Client: The target is a low-complexity protein from Cyanobacteriota, or possibly one domain of it: MTFPSHAALTKAELLDRYAKGDRNFEQSHLQDTDMQGVSLHGIDLSESILTHINFSGSDLRGADLGWADLSRANLEKVDFRGAILTRADLSYANLRGANLLKADLSLAKLDHTKLSGTIMPDGSVNQ

The starting binder is an antibody Fv: VH: QVQLVQSGAEVKKPGSSVKVSCKASGGSFSSDDIHWVRQAPGQGLEYLGYIYPYLGATNYNEKFKGRVTITADKSTSTAYMELSSLRSEDTAVYYCARDVNEPGQPRSQYWGQGTMVTVSS VL: DVVMTQSPLSLPVTLGQPASISCRSSQSLQLSIHNNSLIWFQQRPGQSPRRLIYKAYRRDSGVPDRFSGSGSGTDFTLKISRVEAEDVGVYYCMQDLKFPFTFGQGTKLEIK

Co-folded model of the target and the binder:
Amino acid sequence: MTFPSHAALTKAELLDRYAKGDRNFEQSHLQDTDMQGVSLHGIDLSESILTHINFSGSDLRGADLGWADLSRANLEKVDFRGAILTRADLSYANLRGANLLKADLSLAKLDHTKLSGTIMPDGSVNQ
Amino acid sequence: QVQLVQSGAEVKKPGSSVKVSCKASGGSFSSDDIHWVRQAPGQGLEYLGYIYPYLGATNYNEKFKGRVTITADKSTSTAYMELSSLRSEDTAVYYCARDVNEPGQPRSQYWGQGTMVTVSS
Amino acid sequence: DVVMTQSPLSLPVTLGQPASISCRSSQSLQLSIHNNSLIWFQQRPGQSPRRLIYKAYRRDSGVPDRFSGSGSGTDFTLKISRVEAEDVGVYYCMQDLKFPFTFGQGTKLEIK
């Protein structure tokens, strides 16, 4: 078992490590970070604190966000196809236009989540 | 602090129903899943189902063949589990549990004290 | 339903010695490389269960570091590095991958 990262992490550090093939970013602290339009498919951000993160327009296909705090995040038009969002906190998050096809939302918290135009895990579009 | 207090012990006859309450304090009730688990005397744990009170969304263990109903009253922060058509095999301690996810806090889970339900003729 | 099988079912241990409890699932519980949907519970005599470990290896809040979880896929282990008197009780694994969530039979830990 590898020790997960728990230190504060900058956008630049994350993107550099990801470009070098690193995928393990468990328990990262990236709250309030502008991550608009990034490609992070397959990243492991499980158990991370991502409150108020801006991931709008980003590619998070197959990402592991299980147990993550994504409350109040901007996730507009994020590509979440096949992502693991089990037990994630998506309360007050903006998921408008996001693609959740085949994503796993088991036990996720969706209090006040904005879902207009979101493709749901079963392929239906939320209105 | 987060706390779950369940209703008191009950003695029931076969064929009747029981409704166990689970009152939550602390945290945001509607945001947290409330799980129901039981334990027959001297036996292991058995999962009954859960409710997500914000949506009123439930999931039930099919093993109970529609005999379990789980509800929540957000105005009183209370979850309920009702088991109908009681049999002697339903004699158990019934627990509620709450998954709490507070911003800036480690993940935690809290359990009620348990409610003994005895089914005897 | 996913079947969870624990061994041993009874585990007498001398105070201060290590303890190891095995849990096997009938299906893989692995969601990703580091994410397995496996939870360990402790139930002390006369008490409600307490979550010890989630995600197969992550200790829950307030759980002493002498408890550790490991394994992936279908085989998982809970270890107590040095058993203390307060560790007496029954230990359960549970899968939370596929509803209905299911428990192992329990392992009763006793002091010799």

Where do they meet?

Consultant: On the target's loops. The site includes an acidic patch at E26 and E47, the aromatic W67, the basic R87, and a stretch from L107 to H112. All structures and binding outcomes here come from computational prediction, with no experimental measurement behind them. Numbering is sequential along each chain and follows no antibody scheme. Binder residues are marked heavy or light, and all others are the target's.

Client: What happens with heavy L55F and light D96E?

Consultant: Heavy L55 has no lasting target contact, while light D96 forms a salt bridge with R87. The variant is predicted to bind far better than the start, so both edits enter the baseline, the best design so far. Heavy F55 rests against L110, and light E96 keeps the bridge while also reaching L107. The larger side chains probably fill spare room, though this trial cannot divide the credit.

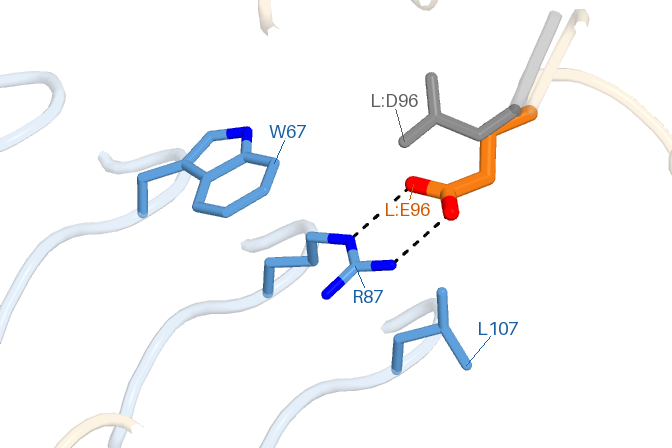
Light D96E near target W67, R87 and L107, with the old side chain gray, the new one orange and target residues blue. Only one of the repeated predictions is pictured each time, with dashes for its possible hydrogen bonds; some don't hold up in repeat predictions, and the text doesn't count them.

Client: And heavy Y52R with heavy F55L?

Consultant: Heavy Y52 touches K109 and hydrogen-bonds to D111 and the backbone of L110 and D111; heavy F55 covers L110. Predicted binding is about the same, and the baseline stays. Heavy R52 bonds to the backbone of L107 and A108 instead, while heavy L55 lets go of L110. The new bonds may offset the losses.

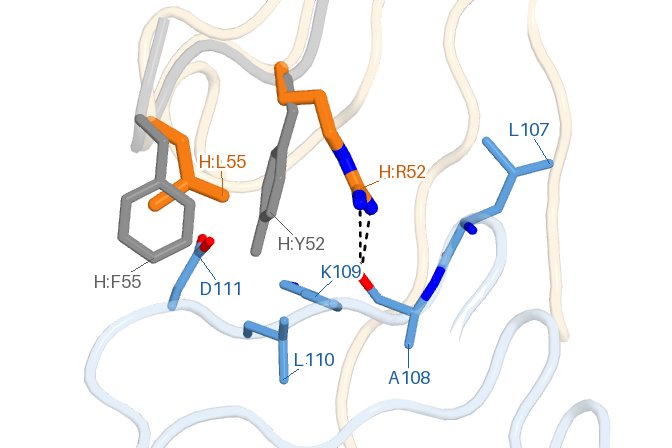
Heavy Y52R and heavy F55L beside target residues L107 to D111.

Client: What does light D60F do?

Consultant: Light D60 makes no consistent contact. This edit is predicted to stabilize the complex and joins the baseline. Light F60 lies against W67, which light R51 no longer touches, and heavy N101 picks up a hydrogen bond to D89. An aromatic ring likely suits the broad face of tryptophan better than a small, charged side chain does.

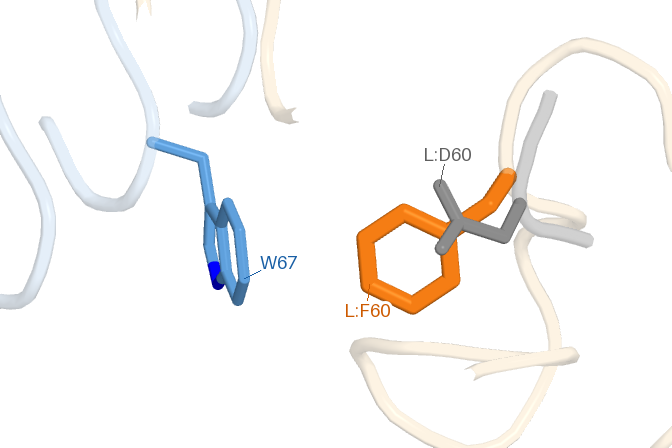
Light D60F beside target W67.

Client: How about light R58K with light F101W?

Consultant: Light R58 forms salt bridges with E26 and E47 and a hydrogen bond with Q27; light F101 sits against L107. The pair is predicted to bind far more weakly. Light K58 keeps both bridges but loses Q27, and light W101 only grazes S106 and L107. Lysine lacks arginine's spread of hydrogen-bond donors, and tryptophan may fit poorly, so either edit could be responsible.

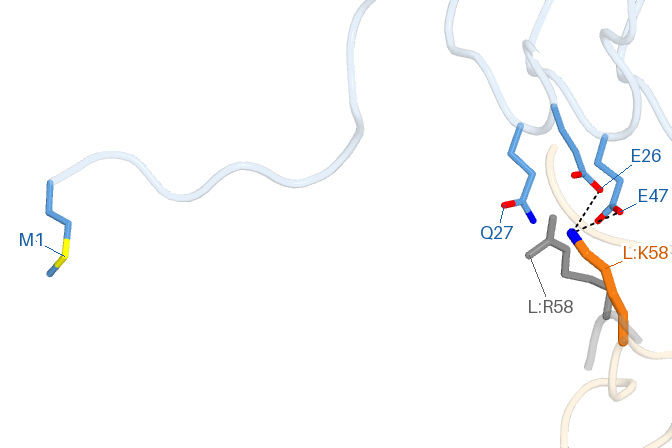
Light R58K with target E26, Q27 and E47.

Client: What if light R58K comes with heavy S31D?

Consultant: Heavy S31 touches D111, and light R58 holds E26, Q27 and E47. This variant is predicted to bind far worse. It has no reliable modelled arrangement, so its contacts cannot be read. An aspartate beside D111 could be repelled, but two large losses sharing light R58K also cast suspicion on the lysine.

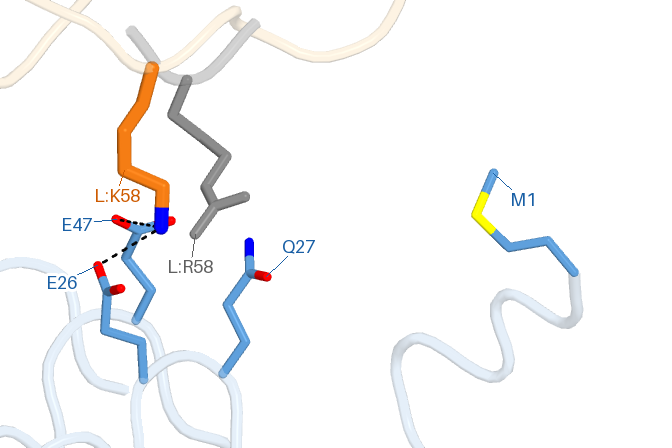
Light R58K near target E26, Q27 and E47.

Client: What about heavy N101V?

Consultant: Heavy N101 hydrogen-bonds to D89 and, through its own backbone, to K109. The edit is predicted to destabilize the complex. Heavy V101 merely leans on K109. Valine's side chain cannot donate a hydrogen bond, and its nonpolar contact apparently does not repay the loss.

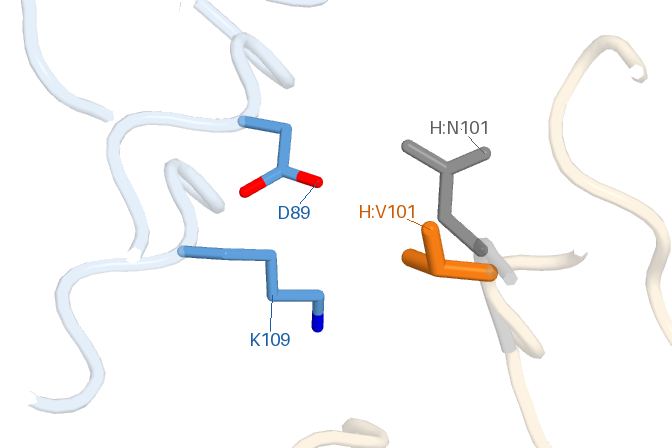
Heavy N101V with target D89 and K109.

Client: How does light R58Q fare alone?

Consultant: It replaces the arginine that bridges E26 and E47 and bonds to Q27. The design is predicted to bind far more weakly, and no dependable placement on the target emerges. This isolates the position's importance. Glutamine is polar but neutral, so charge probably matters, and the lysine trials suggest that arginine's shape may count too.

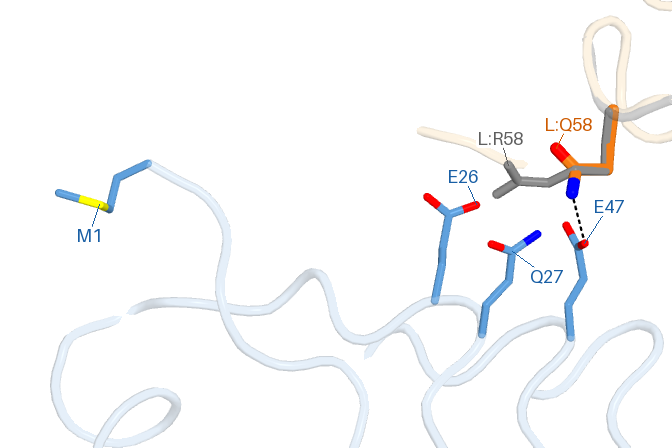
Light R58Q with target E26, Q27 and E47.

Client: And light E96K?

Consultant: Light E96 pairs with R87 and touches L107. Reversing its charge is predicted to destabilize the complex severely. The structure is too uncertain to assign new contacts, but the likely cause is that an attraction to R87 becomes a repulsion, in a spot where the positive light R51 is already close.

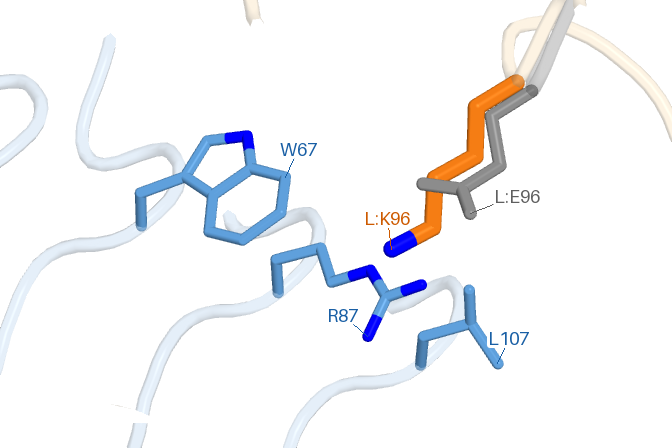
Light E96K laid onto the baseline's pose, with target W67, R87 and L107.

Client: What comes of light H34S?

Consultant: Light H34 lies against N24 and E26 and hydrogen-bonds to D44. The variant is predicted to bind about as well, so histidine stays. Light S34 gives up N24 but retains the E26 contact and the D44 bond. A small hydroxyl side chain seems able to do the useful part of the ring's job.

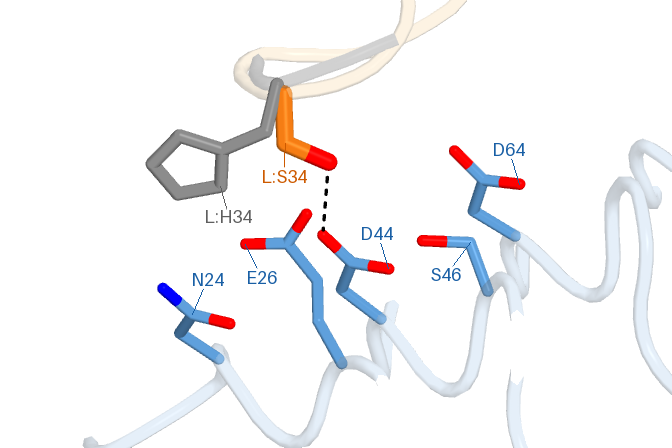
Light H34S with target N24, E26 and D44.

Client: How do heavy D99E and heavy N101S do together?

Consultant: Heavy D99 makes a salt bridge with R87, and heavy N101 bonds to D89 and K109. Together the edits are predicted to make the design bind worse. Heavy E99 keeps the bridge, while heavy S101 bonds to K109 but not D89. Heavy R107 also leaves W67 for R87, bringing like charges together. Losing D89 would fit the valine result, although the rearrangement may contribute.

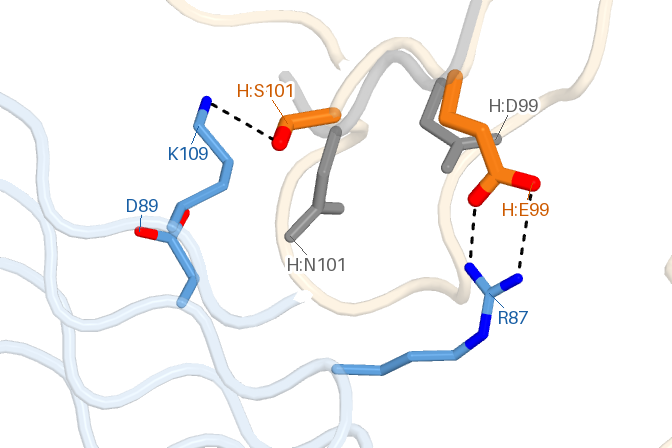
Heavy D99E and heavy N101S with target R87, D89 and K109.

Client: What about heavy R107Y with light L31R?

Consultant: Heavy R107 rests on W67 and bonds to its backbone, while light L31 makes a hydrophobic contact with I84. This combination is predicted to bind more weakly. Heavy Y107 stays on W67 without the bond, and heavy N101 loses its backbone bond to K109. Light R31 touches I84 and T86 and adds a salt bridge with D104. The contacts give no clear cause, though taking arginine out of water beside I84 may cost more than the bridge returns.

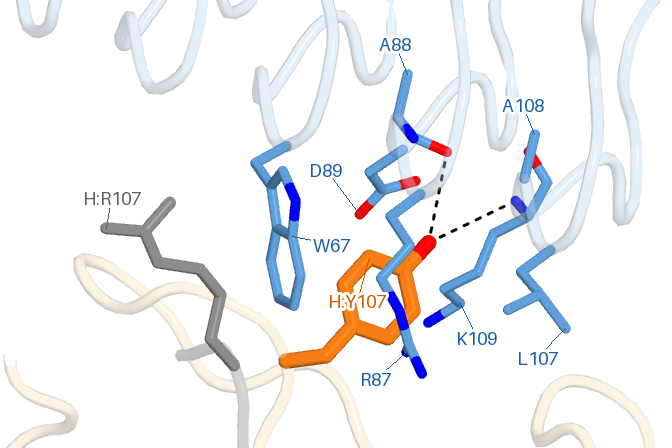
Heavy R107Y with target residues including W67, R87, D89 and K109.

Client: And heavy D33P with light H34T?

Consultant: Heavy D33 only brushes L107; light H34 contacts N24, E26 and D44. The pair is predicted to destabilize the complex greatly. Light T34 keeps the same contacts as the tolerated serine, and heavy P33 still hardly reaches L107. However, heavy Y52 trades its bonds to L110 and D111 for one to the A108 backbone. Proline may distort the neighbouring loops by constraining the backbone, but it is not tested alone.

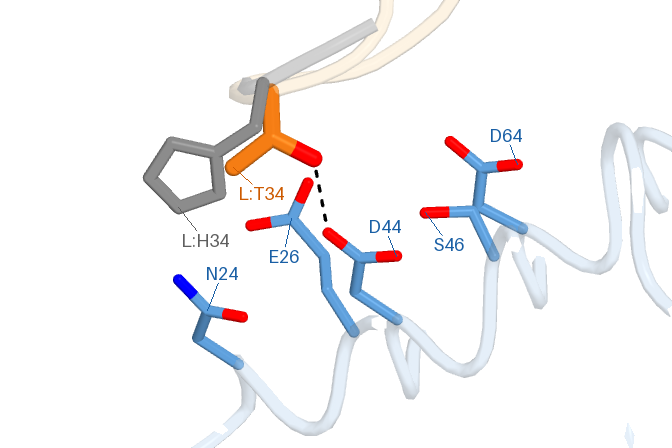
Light H34T with target N24, E26 and D44.

Client: What do heavy R107F and light R59S do?

Consultant: Heavy R107 contacts W67 and bonds to its backbone, whereas light R59 has no regular partner on the target. Predicted binding is essentially unchanged, and neither edit is kept. Heavy F107 spreads over W67, A68 and D89, perhaps making up for the lost bond. Since a ring is tolerated here, the earlier loss with heavy R107Y may stem from its hydroxyl or from light L31R.

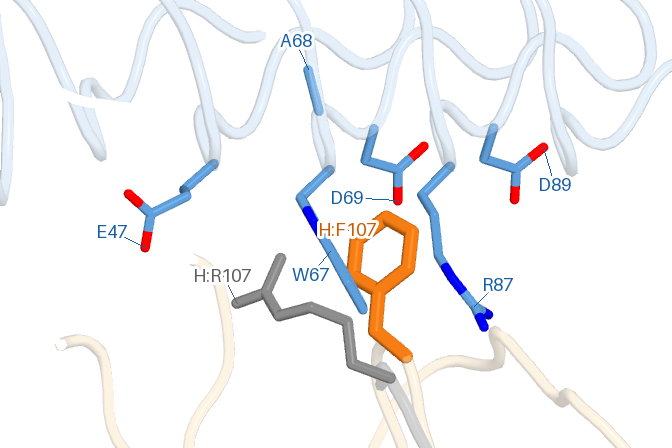
Heavy R107F with target residues including W67, A68 and D89.

Client: How does heavy D33Y turn out?

Consultant: Heavy D33 makes only glancing contact with L107. With tyrosine, the design is predicted to bind more tightly and becomes the baseline. Heavy Y33 settles against L107 and A108 and hydrogen-bonds to the A108 backbone. Heavy H35 now reaches L107 and the heavy S31 backbone bonds to K109, although heavy N101 and heavy R107 lose their bonds to K109 and W67. Tyrosine probably suits this spot by offering a ring to nonpolar side chains and a hydroxyl to exposed backbone.

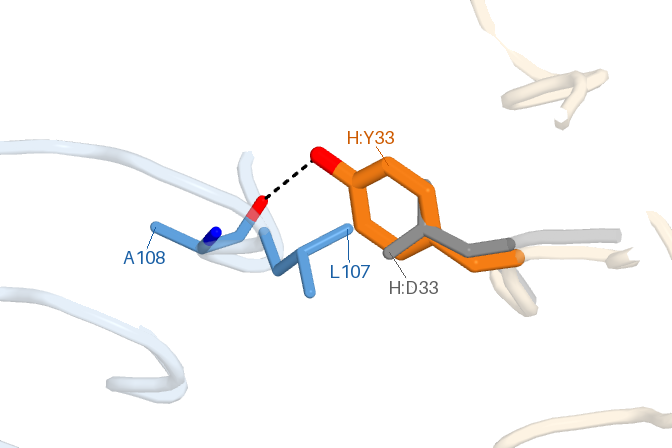
Heavy D33Y with target L107 and A108.

Client: What about heavy Y33I with light K55N?

Consultant: Heavy Y33 holds L107 and A108. Light K55 forms salt bridges with E26 and E47, bonds to S46 and touches W67. The variant is predicted to bind far worse. Heavy I33 retains only L107, and light N55 scarcely meets E47. The binder shifts, and heavy D32 loses its salt bridge with K109. Weakening two separate anchors probably explains this, with each edit's share unknown.

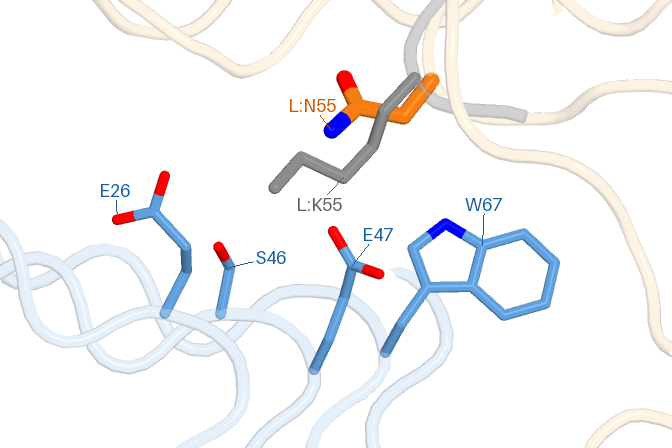
Light K55N with target E26, S46, E47 and W67.

Client: And light N35R?

Consultant: Light N35 sits against D64 and hydrogen-bonds to it. The edit is predicted to destabilize the complex. Light R35 gains a salt bridge with D64 and a bond to T86, but light S32 loses its packing against D64, as does light H34 against E26. The long side chain may crowd its own loop, outweighing the favorable charge.

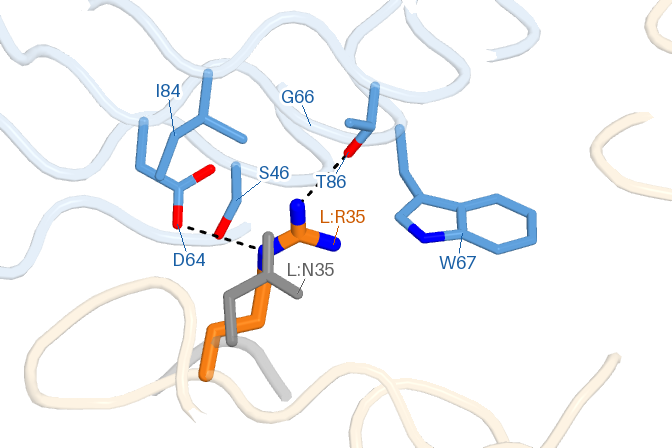
Light N35R with target residues including D64, I84 and T86.

Client: What does heavy N101H do?

Consultant: In this baseline, heavy N101 hydrogen-bonds to D89. The variant is predicted to bind about equally well, so asparagine remains. Heavy H101 bonds to D69 instead. Taken with the valine and serine trials, this suggests that the position benefits from a hydrogen bond to either nearby aspartate.

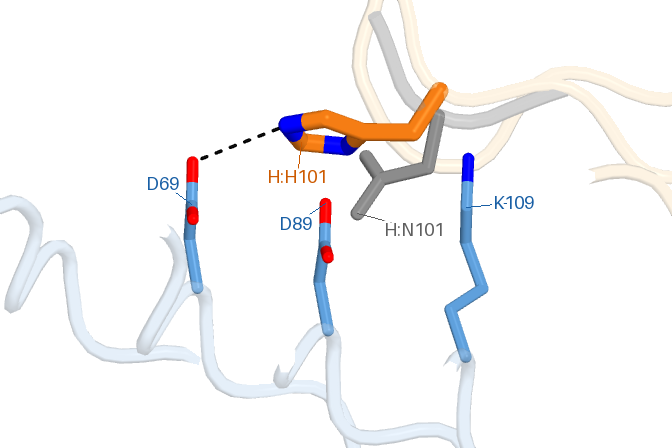
Heavy N101H with target D69, D89 and K109.

Client: Which design comes out best overall?

Consultant: The one carrying heavy D33Y, heavy L55F, light D60F and light D96E, which is predicted to bind far better than the start: VH: QVQLVQSGAEVKKPGSSVKVSCKASGGSFSSDYIHWVRQAPGQGLEYLGYIYPYFGATNYNEKFKGRVTITADKSTSTAYMELSSLRSEDTAVYYCARDVNEPGQPRSQYWGQGTMVTVSS VL: DVVMTQSPLSLPVTLGQPASISCRSSQSLQLSIHNNSLIWFQQRPGQSPRRLIYKAYRRFSGVPDRFSGSGSGTDFTLKISRVEAEDVGVYYCMQELKFPFTFGQGTKLEIK

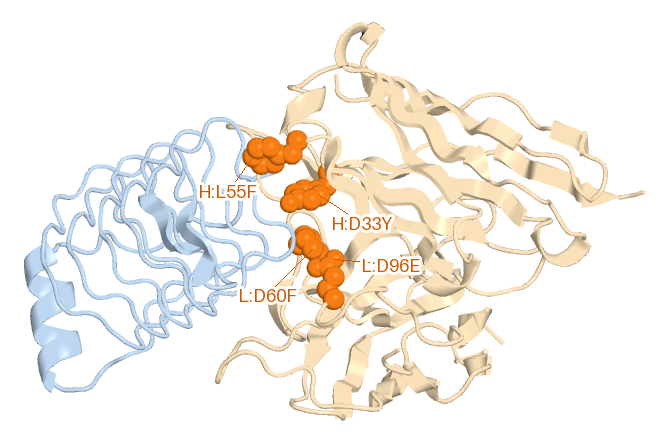
The whole final complex, with the target pale blue, the binder pale orange and side chains that differ from the start as orange spheres.

Client: So what does this target want from a binder?

Consultant: The predictions favor matched charges. The E26 and E47 patch is best served by arginine at light 58 and probably lysine at light 55. R87 pairs with acids, here glutamate at light 96 and aspartate at heavy 99.

They also favor aromatic rings where contact is otherwise sparse: tyrosine at heavy 33 against L107 and A108, phenylalanine at light 60 against W67 and, less certainly, phenylalanine at heavy 55 against L110. Heavy 101 does best with a hydrogen-bond donor that reaches an aspartate, and light 35 with the compact asparagine. Light 34 accepts serine, and heavy 52 and heavy 107 appear to allow some variation.

The predictions argue against neutralizing light 58, making light 96 positive, putting valine at heavy 101 and, probably, placing proline at heavy 33. An added salt bridge is also no guarantee of tighter predicted binding, especially when it costs the neighbouring residues their contacts.